# Designing a minibinder against a polyketide cyclase

The surface this binder covers is a patch of beta sheet and a neighbouring loop on a polyketide cyclase from Trinickia dinghuensis. The binder is a 70-residue miniprotein. All structures here are computed, and every verdict on binding is a model's prediction rather than a measurement.

Target: MGATRRIAVSAVALSTVADTFRLTLADVTREAAGKLIDVVPSNTGALRNFGLETALGQVEALFDHAFKDEQLVGRYRFFMVEKTATGDVEAREFWAVLFDANYNATWDPEANYGWTFMPGSYDTPAMMGRFALALLAKIQARIKKYDTKF

Starting binder: MDDDDEDDFTKLIRLTVHPLADGQTRYTLRSASGRTVSLIQTDDDLTEEELRDQFVSAAILAARRLRRRR

The predicted pose of the binder on its target:
């Protein structure tokens, strides 16, 4: 019972940190020249999900929880959203970021936390900006190349 | 999609689960008219209830955004 209550309290705290992640990303990308990424709110809002409109495609970010080293952490999973040739919708996961309740983050789940998005930290805008550029690089890497066998 | 397409996608009636060769899983949700929304994700085993509550709404909303940009 105590462990279950601690997990529930941690999940609430992580949801607040997820909101900060989204808002910080939106602030950094709003200020970037050329607006390479546009953070758009989720229509549902209640799932803490959000959209990314980029020059390279449409992305949805889904919030959930995971365990890292037996500690509950927050996670954003990033999905490329595409319309298929038949007009159906496909959302394919291509990346993720993990974070703890203290705003420490990693995009490599096997690594220790390597950056932060702490509100008010000097480094937060630069670190979030690096994340945004890394996200674009991941999207670029997934663009299908033209088949050269023509 | 138009408003009728949005209503159709909110009434998803069938879940199909397909393991993929790369270790991902495709969850295909089919509407009453037979249209589909697919989520492809790496390592989650999700119940149908979890899919309806957590991911399907996000995928449908993403589909709406793709149509509205046209």
């Amino acid at each position: 019972m105590g462990a279950t209550r601690r997990i529930a309290v941690s999940a609430v705290a992580l949801s607040t940190v997820a909101d900060t992640f989204r808002l910080t990303l939106a602030d950094v990308t709003r200020e970037a020249a050329g607006k390479l990424i546009d953070v758009v709110p989720s229509n549902t809002g209640a799932l803490r999900n959000f959209g990314l409109e980029t020059a390279l495609g449409q992305v949805e970010a889904l919030f959930d929880h995971a365990f890292k080293d037996e500690q509950l952490v927050g996670r954003y999973r990033f999905f490329m959203v595409e319309k298929t040739a038949t007009g159906d919708v496909e959302a394919r996961e291509f990346w993720a970021v993990l974070f703890d309740a203290n705003y420490n983050a990693t995009w490599d789940p096997e690594a220790n936390y390597g950056w932060t998005f702490m509100p008010g930290s000097y480094d937060t805008p630069a670190m979030m900006g690096r994340f945004a550029l890394a996200l674009l690089a991941k999207i670029q890497a997934r663009i299908k190349k033209y088949d050269t066998k023509f | 999609m138009d408003d009728d397409d949005e209503d159709d996608f909110t009434k998803l009636i069938r879940l199909t689960v397909h393991p993929l060769a790369d270790g991902q899983t495709r969850y295909t949700l089919r509407s009453a008219s037979g249209r589909t929304v697919s989520l492809i994700q790496t390592d989650d085993d999700l119940t149908e209830e979890e899919l309806r509550d957590q991911f399907v709404s996000a995928a449908i909303l993403a589909a709406r955004r793709l149509r509205r940009r046209r």

In the starting model, the binder's third strand pairs with the target's strand from Asp88 to Glu93, while its second helix lies across the sheet toward the target's Asn43 and Thr44. Each variant changes the binder and is compared with the parent, the best design so far.

## The second helix and its neighbours

Do I40Q, F55L, A62Y and R65Y together damage the interface?

Prediction: Yes, binding likely suffers greatly. In the parent, Ile40 rests against target Glu90 and Arg92, Ala62 against target Val81, and Arg65 forms a salt bridge with target Glu60. Phe55 has no lasting contact. The variant cannot be placed reliably, so crowding by the tyrosines is only one possible cause.

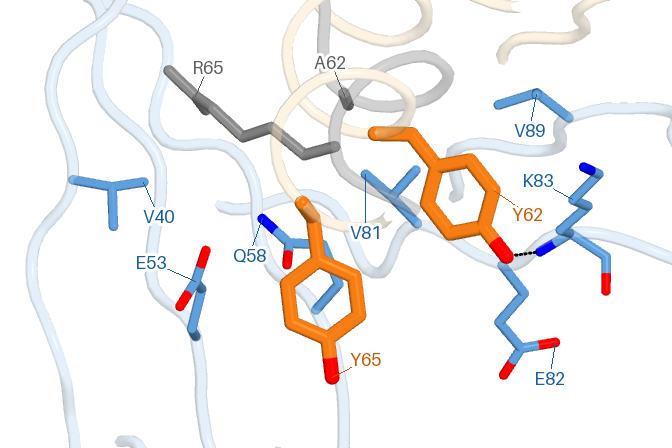
R65Y and A62Y near target Val40, Gln58 and Val81, with old side chains gray, new ones orange and target residues blue. In every panel, a dashed line is a polar contact in that particular model; the text follows the consensus of the predictions, so the two can differ.

Is the interaction likely to be reinforced by L39K, Q41N, F55G and L61K?

Prediction: No, it is likely badly undermined. Gln41 normally hydrogen-bonds to target Arg77, and Leu61 lies against target Asn43 and Thr44. No dependable pose emerges. Charges replacing leucines and a glycine within a helix could each do harm.

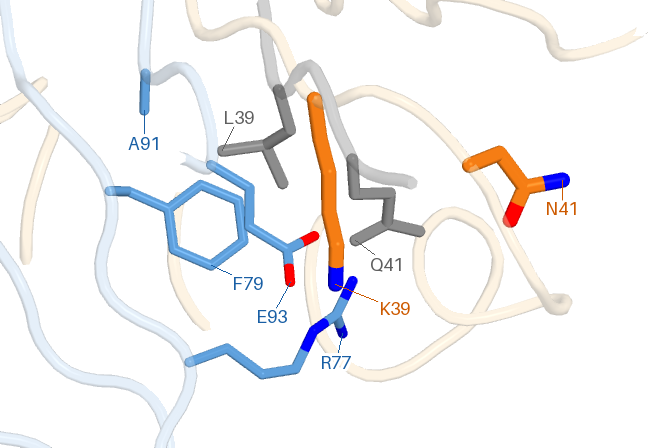
Q41N and L39K on the parent's pose, near target Arg77, Phe79, Ala91 and Glu93.

Does combining Q54F, R65K, L66S and R70T compromise binding?

Prediction: Yes, binding is compromised. The changes reach the Arg65 salt bridge and Leu66, which touches target Gln58 and Glu82; Gln54 and Arg70 contribute little contact. The variant's placement is uncertain, leaving the cause open.

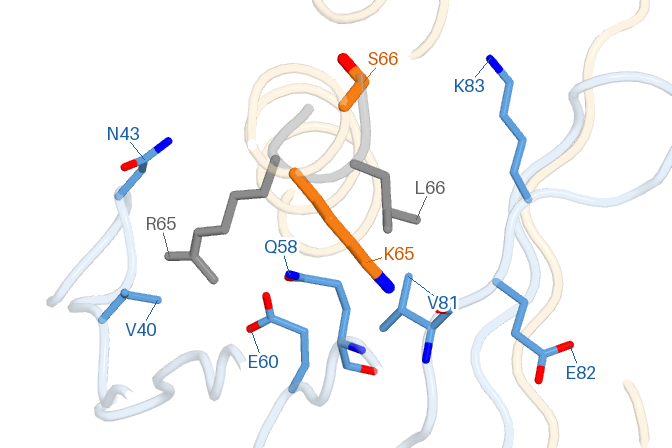
R65K and L66S on the parent's pose, near target Gln58, Glu60 and Glu82.

Does the variant with T36N, D44Q, F55Y and L61F retain, exceed or fall short of the parent's binding?

Prediction: It falls short. Asn36 and Phe61 keep much the same partners, and Tyr55 gains hydrogen bonds to target Asp64 and Arg77. Neutral Gln44, however, trades salt bridges with target Arg75 and Arg77 for a hydrogen bond to the latter. That lost charge may outweigh the gains, though it is not tested alone.

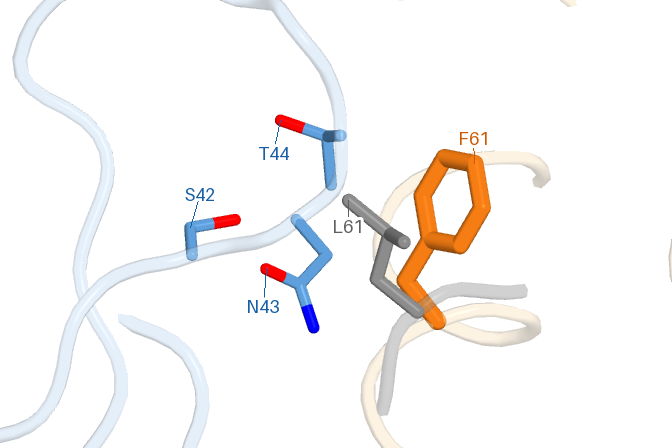
L61F beside target Ser42, Asn43 and Thr44.

If D43E, D44A, R65A and L66A were the only differences from the parent, would binding remain the same?

Prediction: Yes, roughly. Ala44 loses its salt bridges, but Glu43 forms one with target Arg75, perhaps compensating. Ala65 touches target Gln58 and Glu60 without a charge pair, and Ala66 meets target Lys83. The starting design remains the parent.

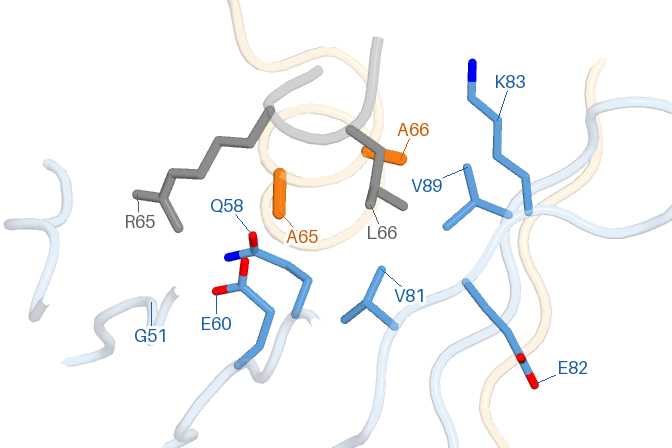
R65A and L66A near target Gln58, Glu60 and Lys83.

## The paired strand and the helix face

Does S38T damage the interface?

Prediction: Yes, binding likely suffers. Like serine, Thr38 makes backbone hydrogen bonds with target Val89 and Ala91 and lies against target Glu90. Threonine generally suits strands, and the contacts do not explain the decline.

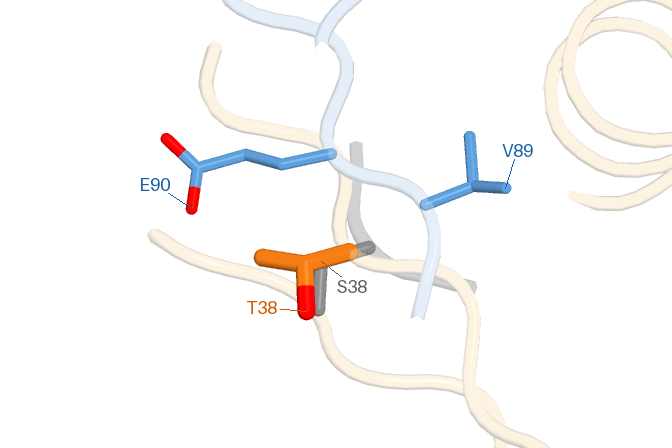
S38T beside target Val89 and Glu90.

Are R35H, S38T, S57T and A58F likely to reinforce the interaction?

Prediction: Yes, it is likely reinforced. Where Ala58 reached only target Leu62, Phe58 spreads across target Glu60, Leu62, Phe79, Val81 and Ala91. His35 meets target Gly87, while Thr38 and Thr57 keep their predecessors' contacts. The pose shifts: Ile60 and Arg64 engage the target's loop, and Arg26 loses its salt bridge with target Glu90. An aromatic ring covering a largely hydrophobic patch is the likeliest explanation, although it is not isolated. All four changes enter the parent.

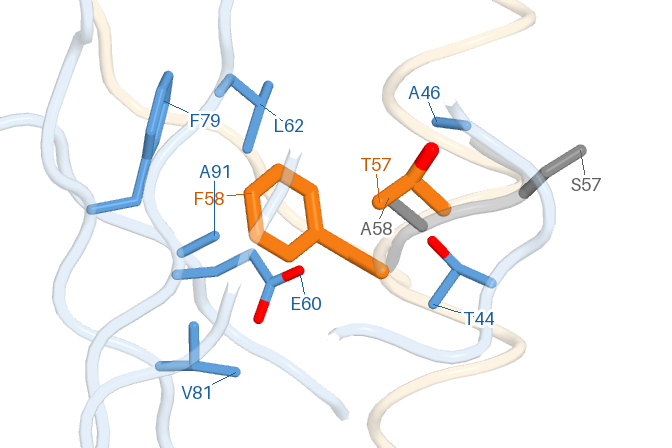
A58F and S57T, with the old binder laid onto the new pose, near target Thr44, Leu62, Phe79 and Val81.

Do H35Q and R68H compromise binding?

Prediction: Yes, binding is compromised. Gln35 gives up the contact with target Gly87, and neighbouring Thr36 loses a hydrogen bond to target Asp88. Position 68 hardly engages the target in either form. A looser strand end may be responsible.

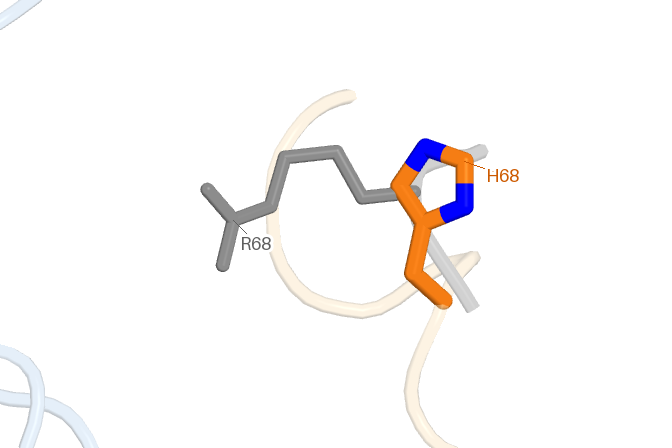
R68H, with the old binder laid onto the new pose and no target residue close enough to draw.

Does the variant with V37W, T38E, R64L and R65H retain, exceed or fall short of the parent's binding?

Prediction: It falls far short. The model finds no trustworthy arrangement. Judging from the parent, Glu38 would sit beside the like-charged target Glu90, Trp37 might crowd target Val89, and Leu64 could not reproduce arginine's hydrogen bond to the backbone of target Asn43. Any of these could contribute.

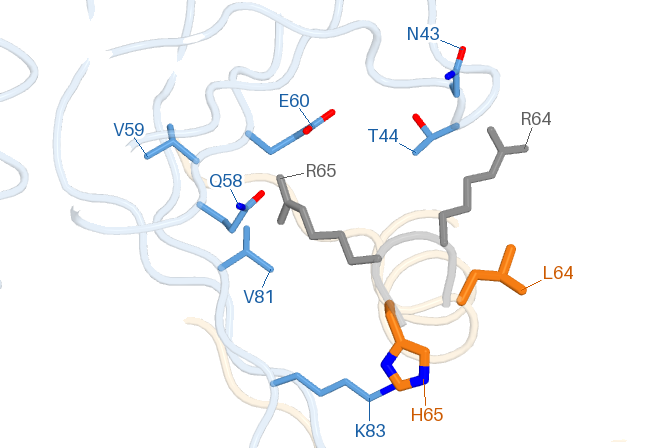
R64L and R65H on the parent's pose, near target Asn43, Gln58 and Glu60.

## The rim and the helix

With G34K and L46M as the only differences, would binding remain the same?

Prediction: No, it would decrease. Gly34 only brushes target Asp88, and Lys34 finds no lasting partner. Met46, like leucine, just grazes target Arg77. These contacts explain little, though the backbone may need glycine's flexibility.

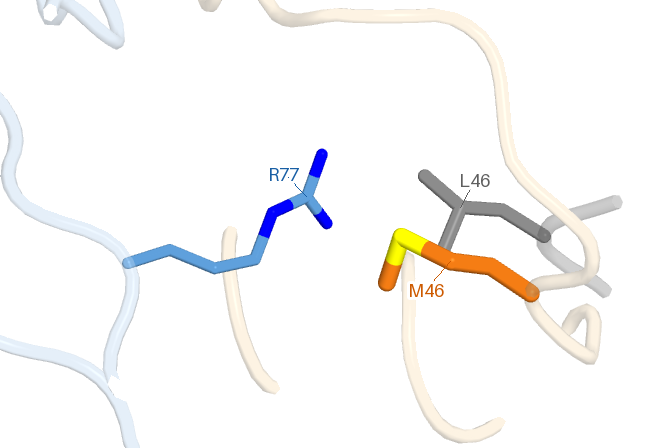
L46M near target Arg77.

Does R65A alone damage the interface?

Prediction: Yes, binding likely suffers. In this parent, Arg65 only skims target Gln58, Val59, Glu60 and Val81. Alanine keeps just a faint touch on target Gln58, and Leu61 loses contact with target Val81. The long side chain may help seat the helix, although the earlier variant containing R65A held level with different companions and a different parent.

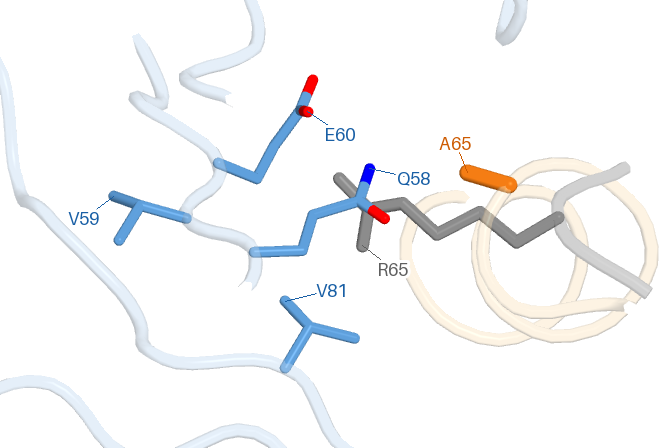
R65A near target Gln58, Val59, Glu60 and Val81.

Is the interaction likely to be reinforced by A59I?

Prediction: Yes, it is likely reinforced. Neither alanine nor isoleucine makes lasting contact with the target, so the interface offers no direct explanation. The larger side chain may improve packing within the binder, next to Phe58. A59I joins the parent.

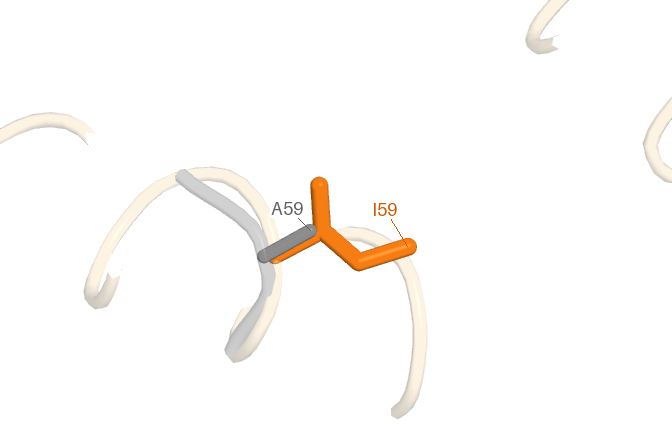
A59I, with no target residue close enough to draw.

Do F58M and R65K compromise binding?

Prediction: Yes, severely. Met58 still reaches target Glu60, Leu62 and Ala91, but misses target Phe79 and Val81. Lys65 lacks the salt bridge that Arg65 makes with target Glu60 in this parent, and Arg64 loses its hydrogen bond to target Asn43. Similar hydrophobicity and equal charge seem insufficient, though the two changes cannot be separated.

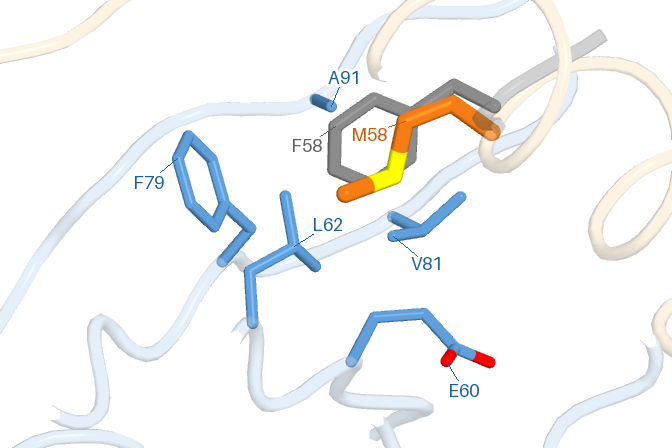
F58M among target Glu60, Leu62, Phe79, Val81 and Ala91.

## Around the target's arginines and along the sheet

Does the variant with D7R and D44E retain, exceed or fall short of the parent's binding?

Prediction: It roughly retains it. Position 7 stays clear of the target, and Glu44 preserves the salt bridge with target Arg75, suggesting that either acid serves. Ile40 loses contact with target Glu90. The parent is kept.

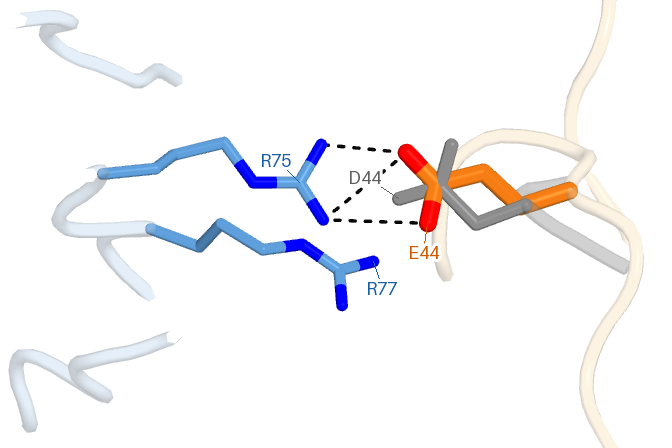
D44E near target Arg75 and Arg77.

If only M1S and L46F differed from the parent, would binding remain the same?

Prediction: No, it would increase. Phe46 lies against target Arg77, which leucine scarcely reached. Aromatic rings pair well with arginine's flat, charged group, and position 1 makes no lasting contact, so L46F is the more plausible contributor. Both changes are carried forward.

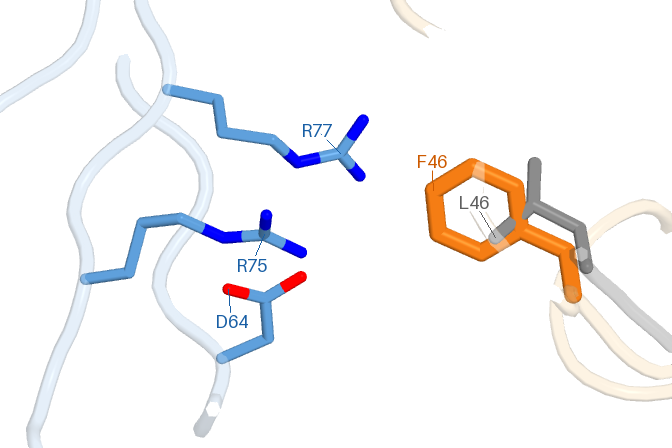
L46F near target Asp64, Arg75 and Arg77.

Do D43A and Q54M damage the interface?

Prediction: Yes, binding likely suffers greatly. Position 43 has no lasting partner either way, and Met54 sits more closely against target Leu62 and Arg77 than glutamine does. Yet Arg64 loses its hydrogen bond to target Asn43, and Arg65 its salt bridge with target Glu60. The added packing may come with a poorer seating of the helix.

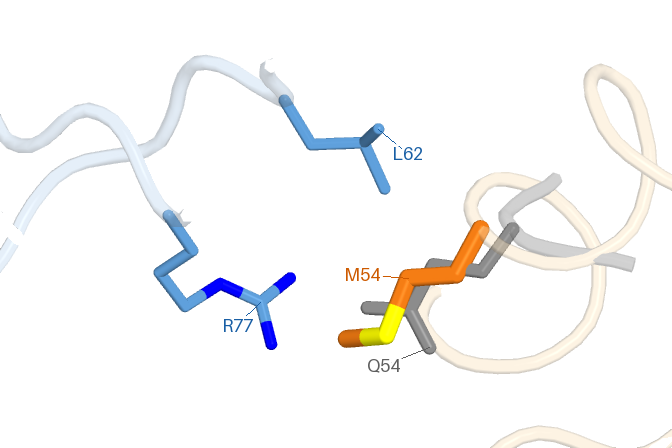
Q54M beside target Leu62 and Arg77.

Are H35M, V37T, L61I and R65F likely to reinforce the interaction?

Prediction: No, it is likely badly undermined. Met35 stays peripheral, Thr37 loosens the contact with target Val89, and Ile61 exchanges target Val81 for target Thr44. Phe65 touches target Gln58 and Lys83 but cannot supply arginine's hydrogen bond to target Gln58 or salt bridge with target Glu60. Hydrophobic and polar losses probably add up.

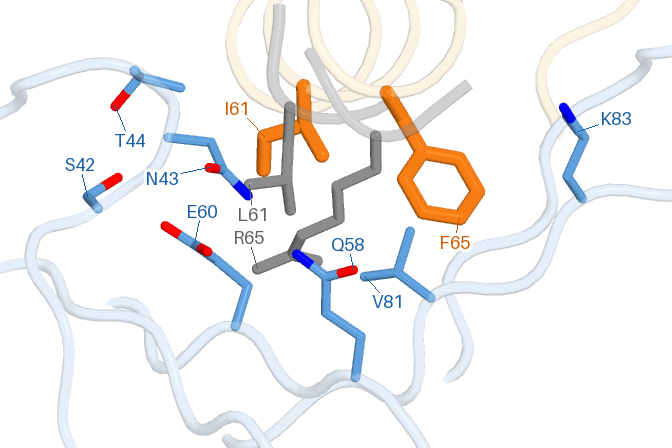
R65F and L61I near target Thr44, Gln58, Glu60, Val81 and Lys83.

Does T42P compromise binding?

Prediction: Yes, severely. The backbone of Thr42 hydrogen-bonds to target Glu93, whereas proline, lacking an amide hydrogen, merely rests against it. Val37 also loses target Val89, Gln41 loses target Phe79, and Asp44 loses its salt bridge with target Arg75. The disturbance appears to spread along the strand, and a new hydrogen bond from Gln24 to target Arg92 does not make up for it.

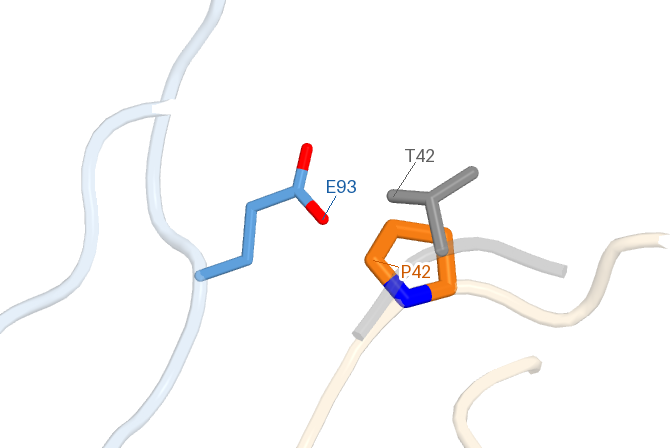
T42P beside target Glu93.

Does the variant with T42P and R65A retain, exceed or fall short of the parent's binding?

Prediction: It falls far short. Pro42 brings the same losses along the strand, while Ala65 gives up the bonds to target Gln58 and Glu60 and touches target Lys83 instead. Since proline alone does severe predicted harm, alanine's share is unclear.

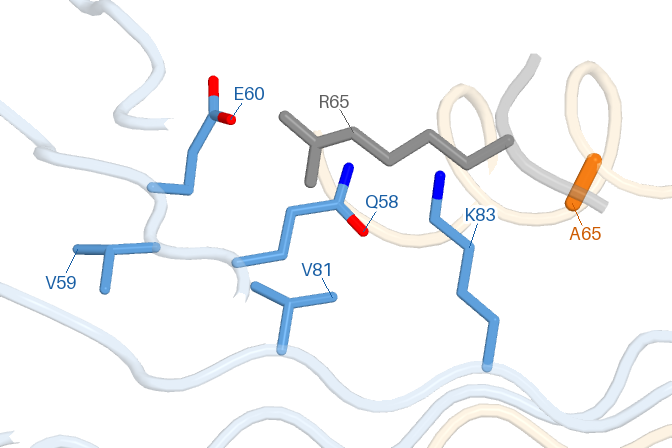
R65A near target Gln58, Glu60 and Lys83.

## What this surface wants

The best design carries M1S, R35H, S38T, L46F, S57T, A58F and A59I. Its interface is modelled with confidence, and its predicted binding is far better than the starting design's.

Final binder: SDDDDEDDFTKLIRLTVHPLADGQTRYTLRSASGHTVTLIQTDDDFTEEELRDQFVTFIILAARRLRRRR

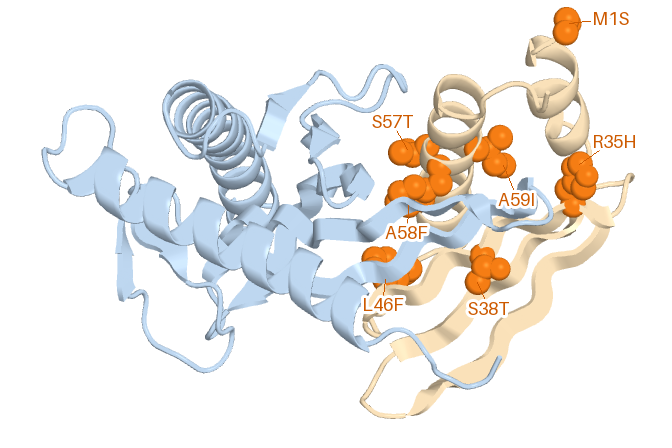
The final complex, with the target pale blue, the binder pale orange and side chains that differ from the start as orange spheres.

The predictions favor an unbroken pairing between binder residues 36 to 42 and the target's Asp88 to Glu93, with a backbone hydrogen bond available at position 42. Hydrophobic Val37, Leu39 and Ile40 line this strand, and Gln41 hydrogen-bonds to target Arg77.

On the helix, they favor phenylalanine at 58 over the target's Leu62, Phe79, Val81 and Ala91, with Leu61 alongside and isoleucine at 59, probably as internal support. Thr57 and Ile60 meet target Thr44. Arginines suit the polar rim, with Arg64 reaching the backbone of target Asn43 and Arg65 reaching target Gln58 and Glu60. In the binder's loop, the predictions favor an acid near target Arg75 and an aromatic ring at 46 against target Arg77.

They argue against proline at 42 and against shortening Arg65 once Phe58 is in place. More tentatively, since these come from combined changes, they disfavor methionine at 58, new charges on the paired strand, and extra packing that costs the helix its polar contacts.